Q: The target is a DUF2267 domain-containing protein from Pseudonocardiaceae.

Target sequence: MQYDTFISTVRDSGELPDQSAADRAVRSTLRVLGSRLAGGMPGNLASQLPGDLGEALPATGGGERFDVDGFYDRVADDEGVPRADARRHARATLATIAVAVTDEEYAHLAAQLPGEYADLLQTDLVRHR

Starting minibinder: MSREEEILEMLKPVVIKAIEENPDIDGEEIYKIMKRLLKELGVDDRQAGRIVLELILFFLSLMAARQ

Co-folded model of the target and the binder:
């Protein structure tokens, strides 16, 4: 996926006002995600992101432990937006990552997160089971 | 039902049983078990990636329900 397509996809699904706001929202989510992930996962993820978006991720994960509410609080603080907006932006970003990276990479990412992160990772999917 | 859907439905009970046998099991262990099983079933890497993703998301939904 090309950089412009990635950012436009996040802008549209995240209801962001422009490309600059969407770019900032994406990078804020990536920084917080990198602090939550462990080991080499942020570097692997960064290698599959378009443009220079991977620069928002550290080479190795911070391994910090916080729940999904803590995730959204950190995104809100980093981005400078209300928590509700941060949640919408983060969910849009993860949905776009799921399309942009391999299914194996996204599965491995999801495997590192506890169950309450289902809110972040499954936001647009209604389980019809 | 597609072949991919058949494999997914066959492996969901295995995820449930793994949780029952080890209630403290984490997603990384589920990931390893599922990758090994998909390799043994002869599933190609791309299709295996899609299936393991669905199984991890299934696992997370179960853990979220347990709180």
């Amino acid at each position: 996926m090309q950089y412009d397509t990635f950012i436009s996809t996040v802008r549209d699904s995240g209801e962001l006002p422009d490309q600059s706001a969407a770019d900032r929202a994406v990078r804020s989510t990536l920084r917080v995600l990198g602090s939550r992930l462990a080991g080499g996962m942020p570097g692997n993820l960064a290698s599959q992101l378009p443009g220079d978006l991977g620069e928002a991720l550290p080479a190795t994960g911070g391994g910090e432990r916080f729940d999904v509410d803590g995730f959204y609080d950190r995104v809100a603080d980093d981005e400078g937006v209300p928590r509700a907006d941060a949640r919408r932006h983060a969910r849009a970003t993860l949905a776009t990552i799921a399309v942009a990276v391999t299914d194996e990479e996204y599965a491995h990412l999801a495997a590192q997160l506890p169950g309450e992160y289902a809110d972040l990772l499954q936001t647009d999917l209604v389980r019809h089971r | 039902m597609s072949r991919e859907e058949e494999i997914l439905e066959m492996l969901k009970p295995v995820v449930i049983k793994a949780i029952e046998e080890n209630p403290d099991i984490d997603g990384e262990e589920i990931y390893k078990i599922m990758k090994r099983l998909l390799k043994e079933l002869g599933v190609d890497d791309r299709q295996a990636g899609r299936i393991v993703l669905e199984l991890i998301l299934f696992f997370l939904s179960l853990m979220a329900a347990r709180q």

A: All structures and effects on binding described here are computed predictions, not laboratory measurements.

Q: What does Leu60Tyr + Ala64Leu do? In the binder's third helix, Leu60 rests on target Ala110, and Ala64 on target Gly115.

A: The variant is predicted to bind far more weakly. Tyr60 hydrogen-bonds to the target backbone at Ala110 and Leu113, and Leu64 lies against target Ala118. The added bulk may fit poorly here, though neither edit can be blamed alone.

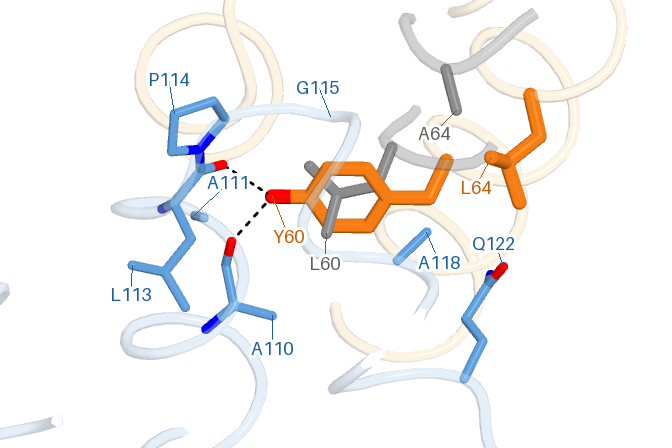
Leu60Tyr + Ala64Leu near target Ala110, Leu113, Gly115 and Ala118, with old side chains gray, new ones orange and target residues blue. Throughout, dashed lines are the polar contacts of just the one model drawn; only those that persist from model to model count as bonds in the text.

Q: Binder Leu57, in the same helix, contacts target Gln122 and makes a backbone hydrogen bond with it. What about Leu57His?

A: Predicted affinity falls sharply. His57 loses Gln122 and only grazes target Tyr106. A flat, polar ring is probably a poor substitute for leucine's nonpolar branch.

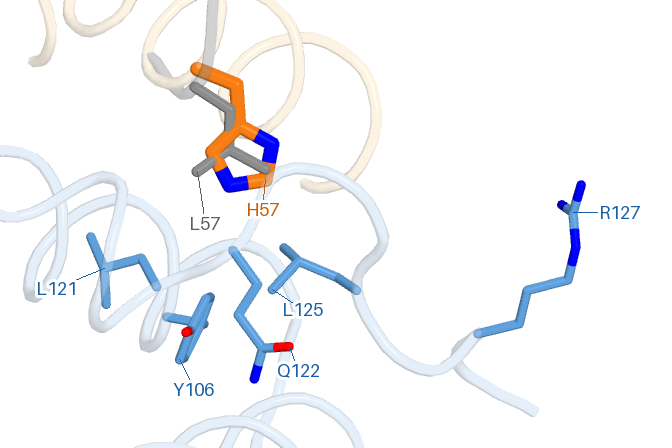
Leu57His with target Tyr106, Leu121 and Gln122.

Q: And Glu28Pro + Glu54Asp? Binder Glu28, in the second helix, hydrogen-bonds to target Gln112 and, backbone to backbone, to Ala111. Binder Glu54, in the third, skims target Arg127.

A: The pair comes out far behind in the prediction. Pro28 hardly reaches Ala111, Asp54 has no stable partner, and binder Leu57 loses its hydrogen bond. Proline lacks both a backbone NH and a polar side chain, making it the likelier culprit.

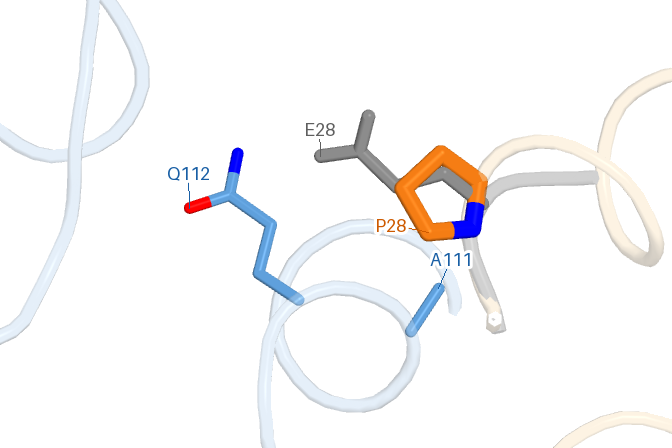
Glu28Pro beside target Ala111 and Gln112.

Q: What if binder Leu60, on target Ala110, changes alone, as Leu60Trp?

A: Predicted affinity is lower. Trp60 lies along target Leu113, Pro114 and Gly115, hydrogen-bonding to the Leu113 backbone. Other contacts form too, but binder Glu28 and Leu57 lose their backbone hydrogen bonds and binder Leu53 leaves target Asp103. The large ring seems to shift the whole fit.

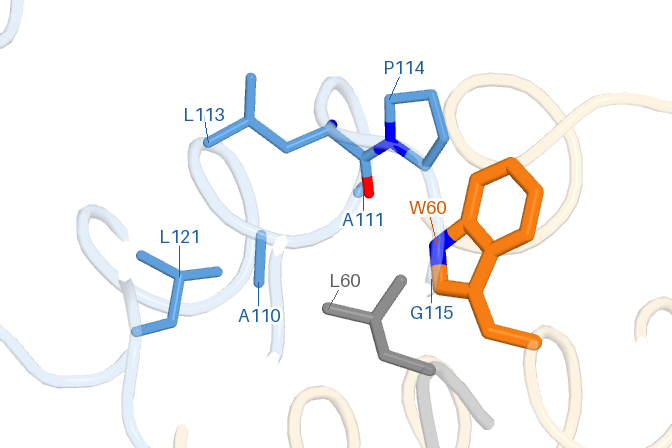
Leu60Trp with target Ala110, Leu113, Pro114 and Gly115.

Q: How does Val52Leu + Ala64Asn fare? In the binder's third helix, Val52 brushes target Ala107 and Ala64 sits on target Gly115.

A: This variant is predicted to bind more tightly and becomes the parent sequence, carrying both edits forward. Leu52 lightly touches target Glu104 and Ala107, while Asn64 stays on Gly115. Slightly larger side chains may fill space better, but the contacts reveal neither a clear cause nor which edit matters.

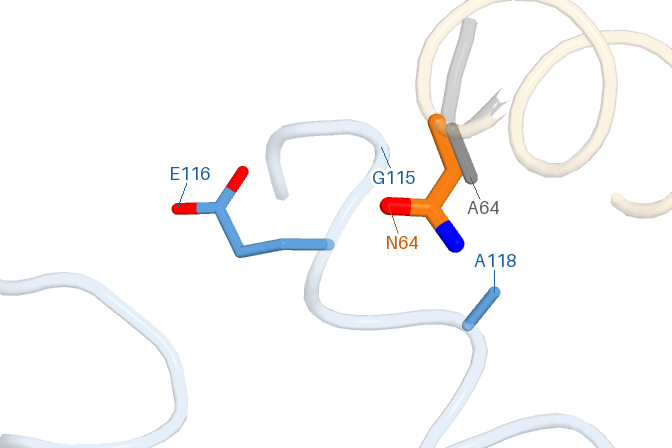
Ala64Asn near target Gly115, Glu116 and Ala118.

Q: Binder Leu60 now rests on target Ala110 and Gly115, and Gln67, at the binder's tip, grazes target Glu116. What does Leu60Ala + Gln67Leu give?

A: It is computed to be strongly unfavorable. Ala60 scarcely reaches Gly115, and Leu67 finds no lasting contact. Lost packing at 60 plausibly contributes, as might an exposed nonpolar side chain at 67.

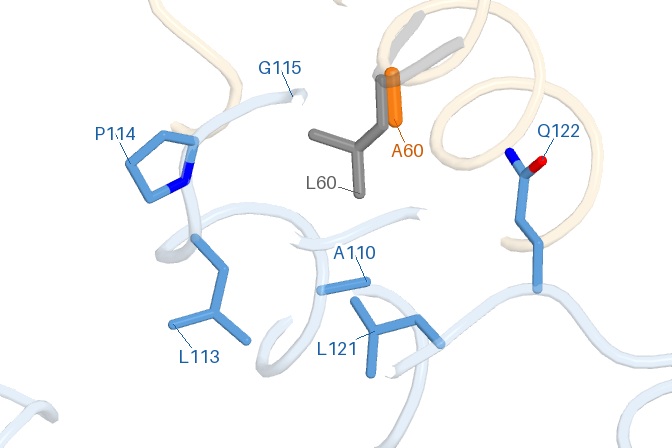
Leu60Ala among target Ala110, Gly115 and Leu121.

Q: What about Tyr31Ile + Arg46Ile? Binder Tyr31, in the second helix, covers target Glu104, Ala107, His108 and Ala111 and hydrogen-bonds to Glu104. Binder Arg46, in the third, has no regular target partner.

A: Predicted affinity drops steeply. The variant has no reliable placement on the target, so new contacts cannot be read. Isoleucine may be unable to cover the ring's broad patch, though Arg46Ile could also contribute.

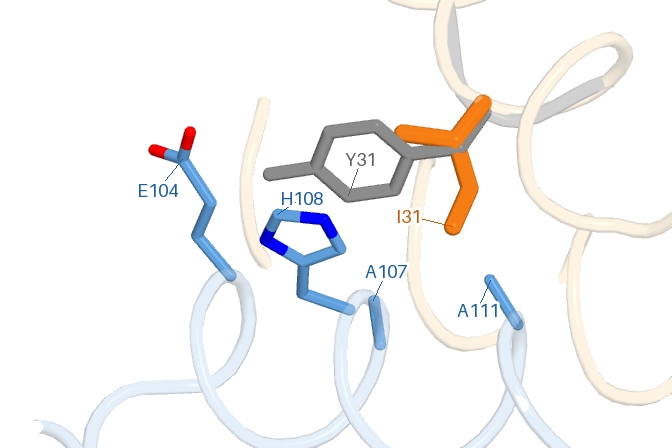
Tyr31Ile overlaid on the parent's pose, with target Glu104, Ala107, His108 and Ala111.

Q: And Gly27Tyr + Glu28Gln, in the binder's second helix? Gly27 just meets target Ala111, while Glu28 hydrogen-bonds to target His108, Gln112 and the Ala111 backbone.

A: These come out far behind in the prediction, with the binder's placement again uncertain. Tyrosine may lack room where glycine sat, or the lost charge may matter; this pair cannot separate the two.

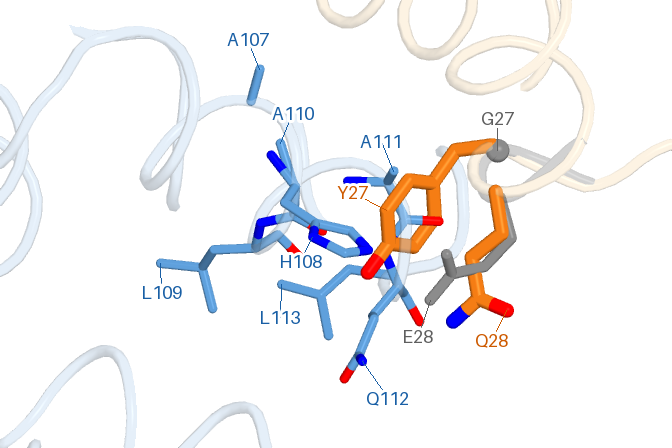
Gly27Tyr + Glu28Gln overlaid on the parent's pose, near target His108, Ala111 and Gln112.

Q: Binder Leu53, in the third helix, nestles against target Asp103, Tyr106 and Ala107. What does Leu53Ala do?

A: The variant is predicted to bind more weakly. Ala53 retains only Ala107. Binder Leu57 picks up target Leu121, but binder Glu54 loses a salt bridge that the parent makes with target Arg127. A methyl group is probably too short to fill this site.

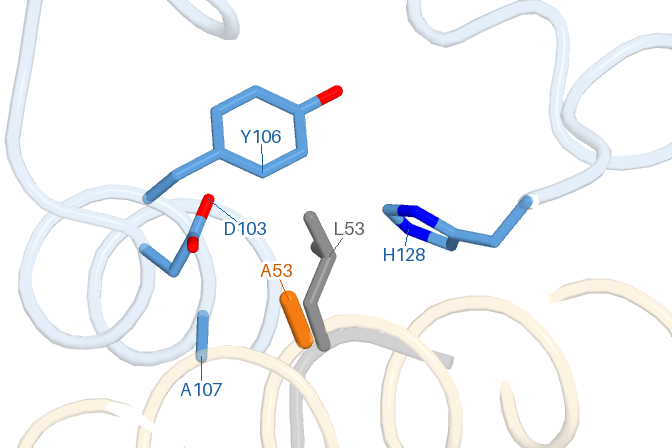
Leu53Ala with target Asp103, Tyr106 and Ala107.

Q: What about Leu60Ala by itself, replacing the binder leucine on target Ala110 and Gly115?

A: Predicted affinity falls. Ala60 only brushes Gly115, and binder Glu28 loses its hydrogen bond to target Gln112. Since both alanine and tryptophan trail leucine, a medium side chain seems to fit best. The drop was larger with Gln67Leu included, suggesting that edit has its own cost.

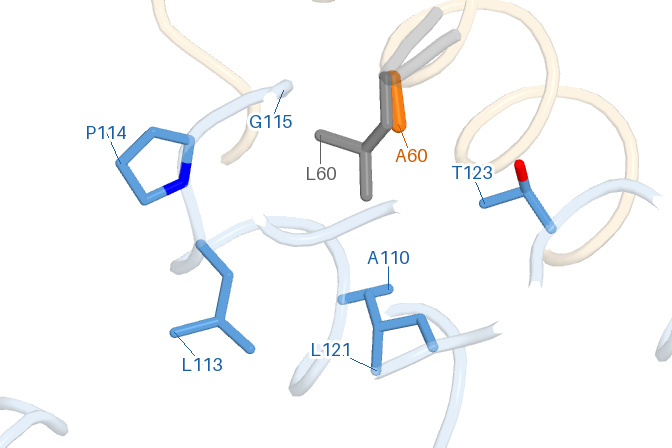
Leu60Ala near target Ala110, Leu113 and Gly115.

Q: And Gly27Tyr alone, where the binder's glycine lightly touches target Ala111?

A: It is computed to be highly unfavorable. No trustworthy binding arrangement emerges. The helix probably approaches too closely to admit a ring, or needs glycine for its local shape. This edit suffices to account for the earlier paired loss, leaving the effect of Glu28Gln unknown.

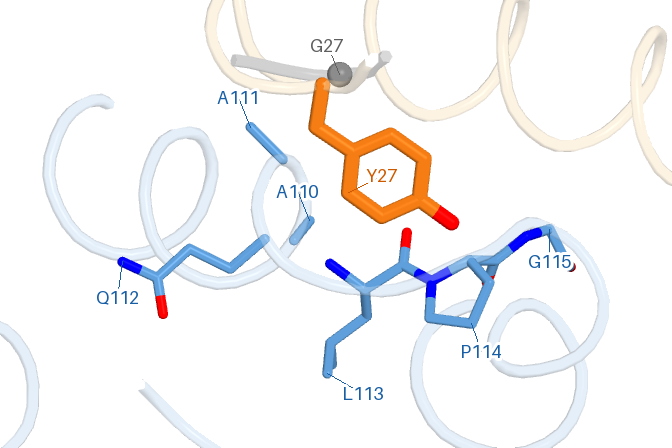
Gly27Tyr overlaid on the parent's pose, beside target Ala110, Ala111 and Gln112.

Q: How about Tyr31Met + Met63Lys? Binder Tyr31 spans target Glu104, Ala107, His108 and Ala111, and Met63, in the binder's third helix, skims target Gly115.

A: The variant comes out behind in the prediction. Met31 keeps only Ala107 and His108, and Lys63 remains marginal. Binder Glu28 loses its backbone hydrogen bond and Glu54 its salt bridge. A slender chain likely covers less than a ring does, although the lysine's share is unresolved.

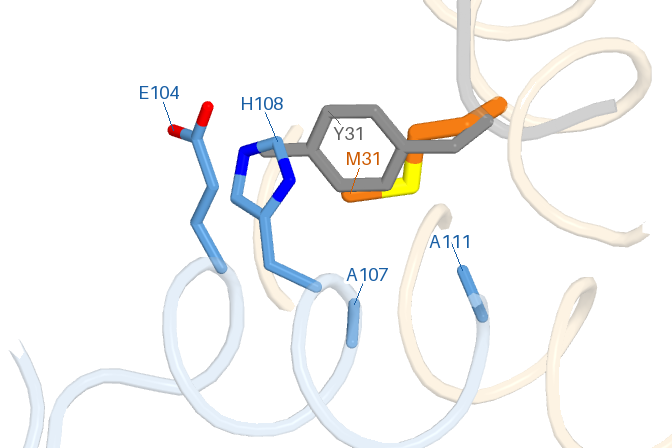
Tyr31Met with target Glu104, Ala107, His108 and Ala111.

Q: Binder Asn64 lies against target Gly115. What happens with Asn64Pro?

A: Predicted affinity is much lower. Pro64 makes no consistent contact, and binder Met63 settles on Gly115 instead. Binder Glu28, Arg50 and Glu54 lose their links to target Gln112, Asp103 and Arg127, respectively. Proline probably distorts the end of the helix and disturbs its seating.

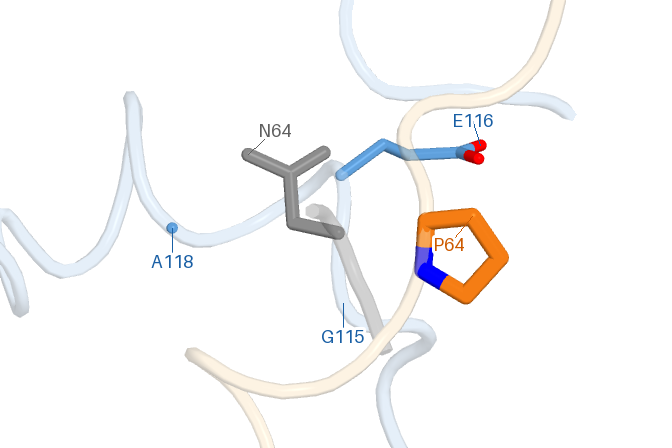
Asn64Pro near target Gly115, Glu116 and Ala118.

Q: What about Ser61Lys? This serine in the binder's third helix grazes target Gln122.

A: Predicted affinity is about unchanged, and the parent sequence stays. Lys61 merely brushes target Thr123 and Asp124, and binder Glu54 loses its salt bridge. The position seems peripheral enough to accept a long, charged side chain.

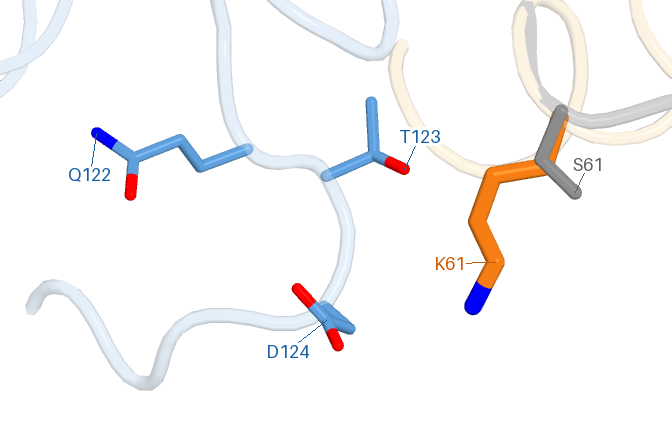
Ser61Lys with target Gln122, Thr123 and Asp124.

Q: And Arg50Glu + Leu53Met, in the binder's third helix? Arg50 leans on target Asp103, and Leu53 on target Asp103, Tyr106 and Ala107.

A: Together they are predicted to bind far more weakly. Glu50 puts a negative charge near Asp103, Met53 gives up Ala107, and the binder's Glu54 salt bridge disappears. Repulsion is a plausible cause, but altered packing may add to it.

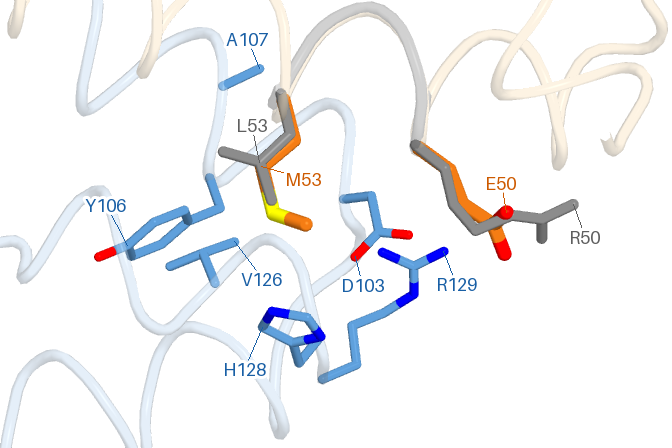
Arg50Glu + Leu53Met around target Asp103, Tyr106 and Ala107.

Q: What does Arg46Lys + Leu60Phe do? Binder Arg46 has no persistent target contact, while Leu60 rests on target Ala110 and Gly115.

A: Predicted affinity falls a long way. Lys46 stays unengaged, and Phe60 trades Ala110 for target Ala111. Binder Glu28, Leu53 and Asn64 lose target Gln112, Asp103 and Gly115, respectively. Though not isolated here, the ring is the likelier cause, as every variant with an aromatic at 60 has trailed its parent.

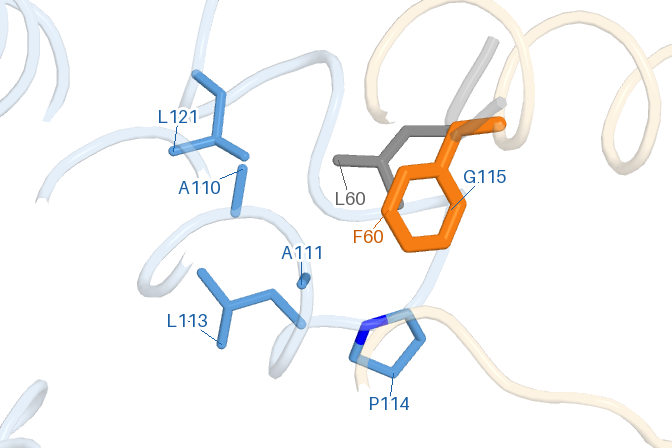
Leu60Phe with target Ala110, Ala111 and Gly115.

Q: How does Arg50Gln + Leu53Phe compare? Both original binder residues touch target Asp103, and Leu53 also meets target Tyr106 and Ala107.

A: It comes out far behind in the prediction. Gln50 still contacts Asp103, but Phe53 keeps only Tyr106 and Ala107. Binder Glu54 gains a salt bridge to target Arg129, while Glu28 loses target Gln112. With no like charges involved, the cause could be the missing positive charge, the bulkier ring or both.

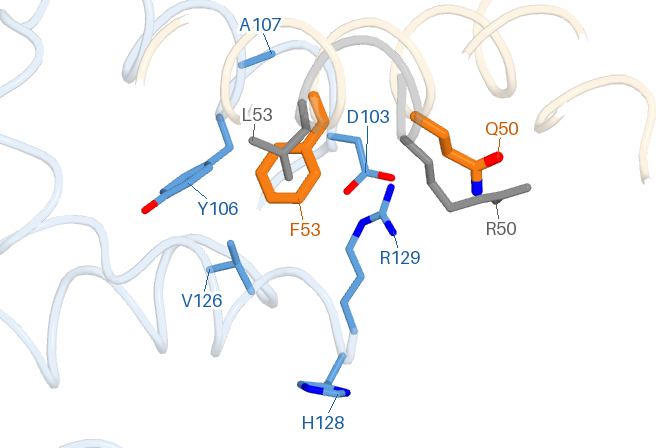
Arg50Gln + Leu53Phe near target Asp103, Tyr106, Ala107 and Arg129.

Q: Binder Glu54 forms a salt bridge with target Arg127. What about Glu54Gln?

A: Predicted affinity holds roughly level, and the edit is not kept. Gln54 only skims target Arg129. The bridge apparently adds little, perhaps because water competes for exposed charges, so its loss probably does not explain the earlier declines.

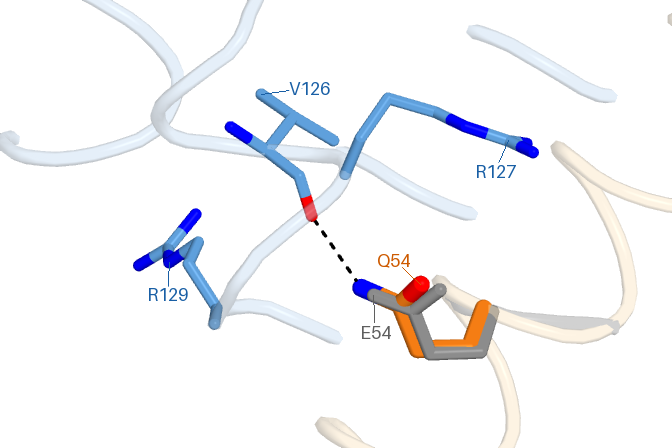
Glu54Gln with target Val126, Arg127 and Arg129.

Q: And Tyr31Phe? The binder's tyrosine hydrogen-bonds to target Glu104 and lies across it and target Ala107, His108 and Ala111.

A: Predicted affinity rises, and this variant becomes the parent sequence. Phe31 covers the same patch without the hydrogen bond, and the binder's Glu54 salt bridge also goes. The ring seems to be what counts. The hydroxyl's bond may not have repaid the cost of stripping away its water.

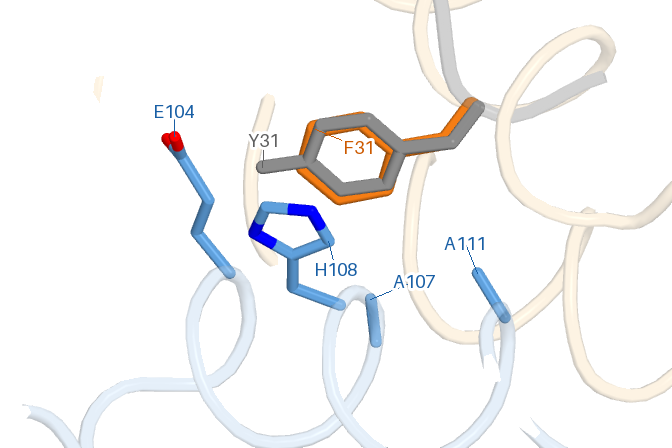
Tyr31Phe against target Glu104, Ala107, His108 and Ala111.

Q: Which design is best overall?

A: The one carrying Tyr31Phe + Val52Leu + Ala64Asn. It is predicted to bind far more tightly than the starting design, with a confidently modelled interface.

Its sequence: MSREEEILEMLKPVVIKAIEENPDIDGEEIFKIMKRLLKELGVDDRQAGRILLELILFFLSLMNARQ

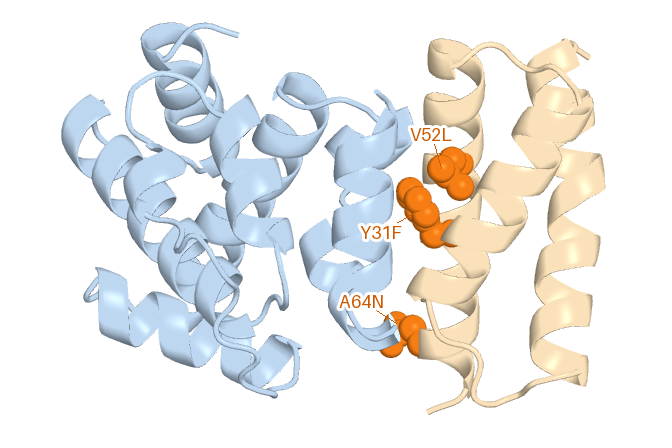
The whole final complex, with the target pale blue, the binder pale orange and side chains that differ from the start as orange spheres.

Q: What does this target want from a binder?

A: The predictions favor close nonpolar packing on the target helix from Asp103 to Gln112. On the binder, that means an aromatic ring at 31, with phenylalanine ahead of tyrosine, and leucines at 53, 57 and 60, facing target Tyr106 and Ala107, Gln122, and Ala110, respectively. Binder Ile56 also covers target Ala107, Ala110 and Ala111, though it was never varied.

Polar contacts flank this core. Binder Glu28 hydrogen-bonds to target His108 and Gln112, and the untested Lys35 forms a salt bridge with target Glu104. Binder Arg50 appears worth keeping, although it was only changed alongside Leu53. The binder's Leu52 and Asn64 are favored as a pair, while 54 and 61 tolerate the polar edits tried singly.

The predictions argue against bulk at binder position 27, alanine at 53 or 60, histidine at 57, large rings at 60 and proline at 64. Paired edits also caution against proline at 28 and a negative charge facing target Asp103. Throughout, a side chain's fit seems to matter more than an extra hydrogen bond.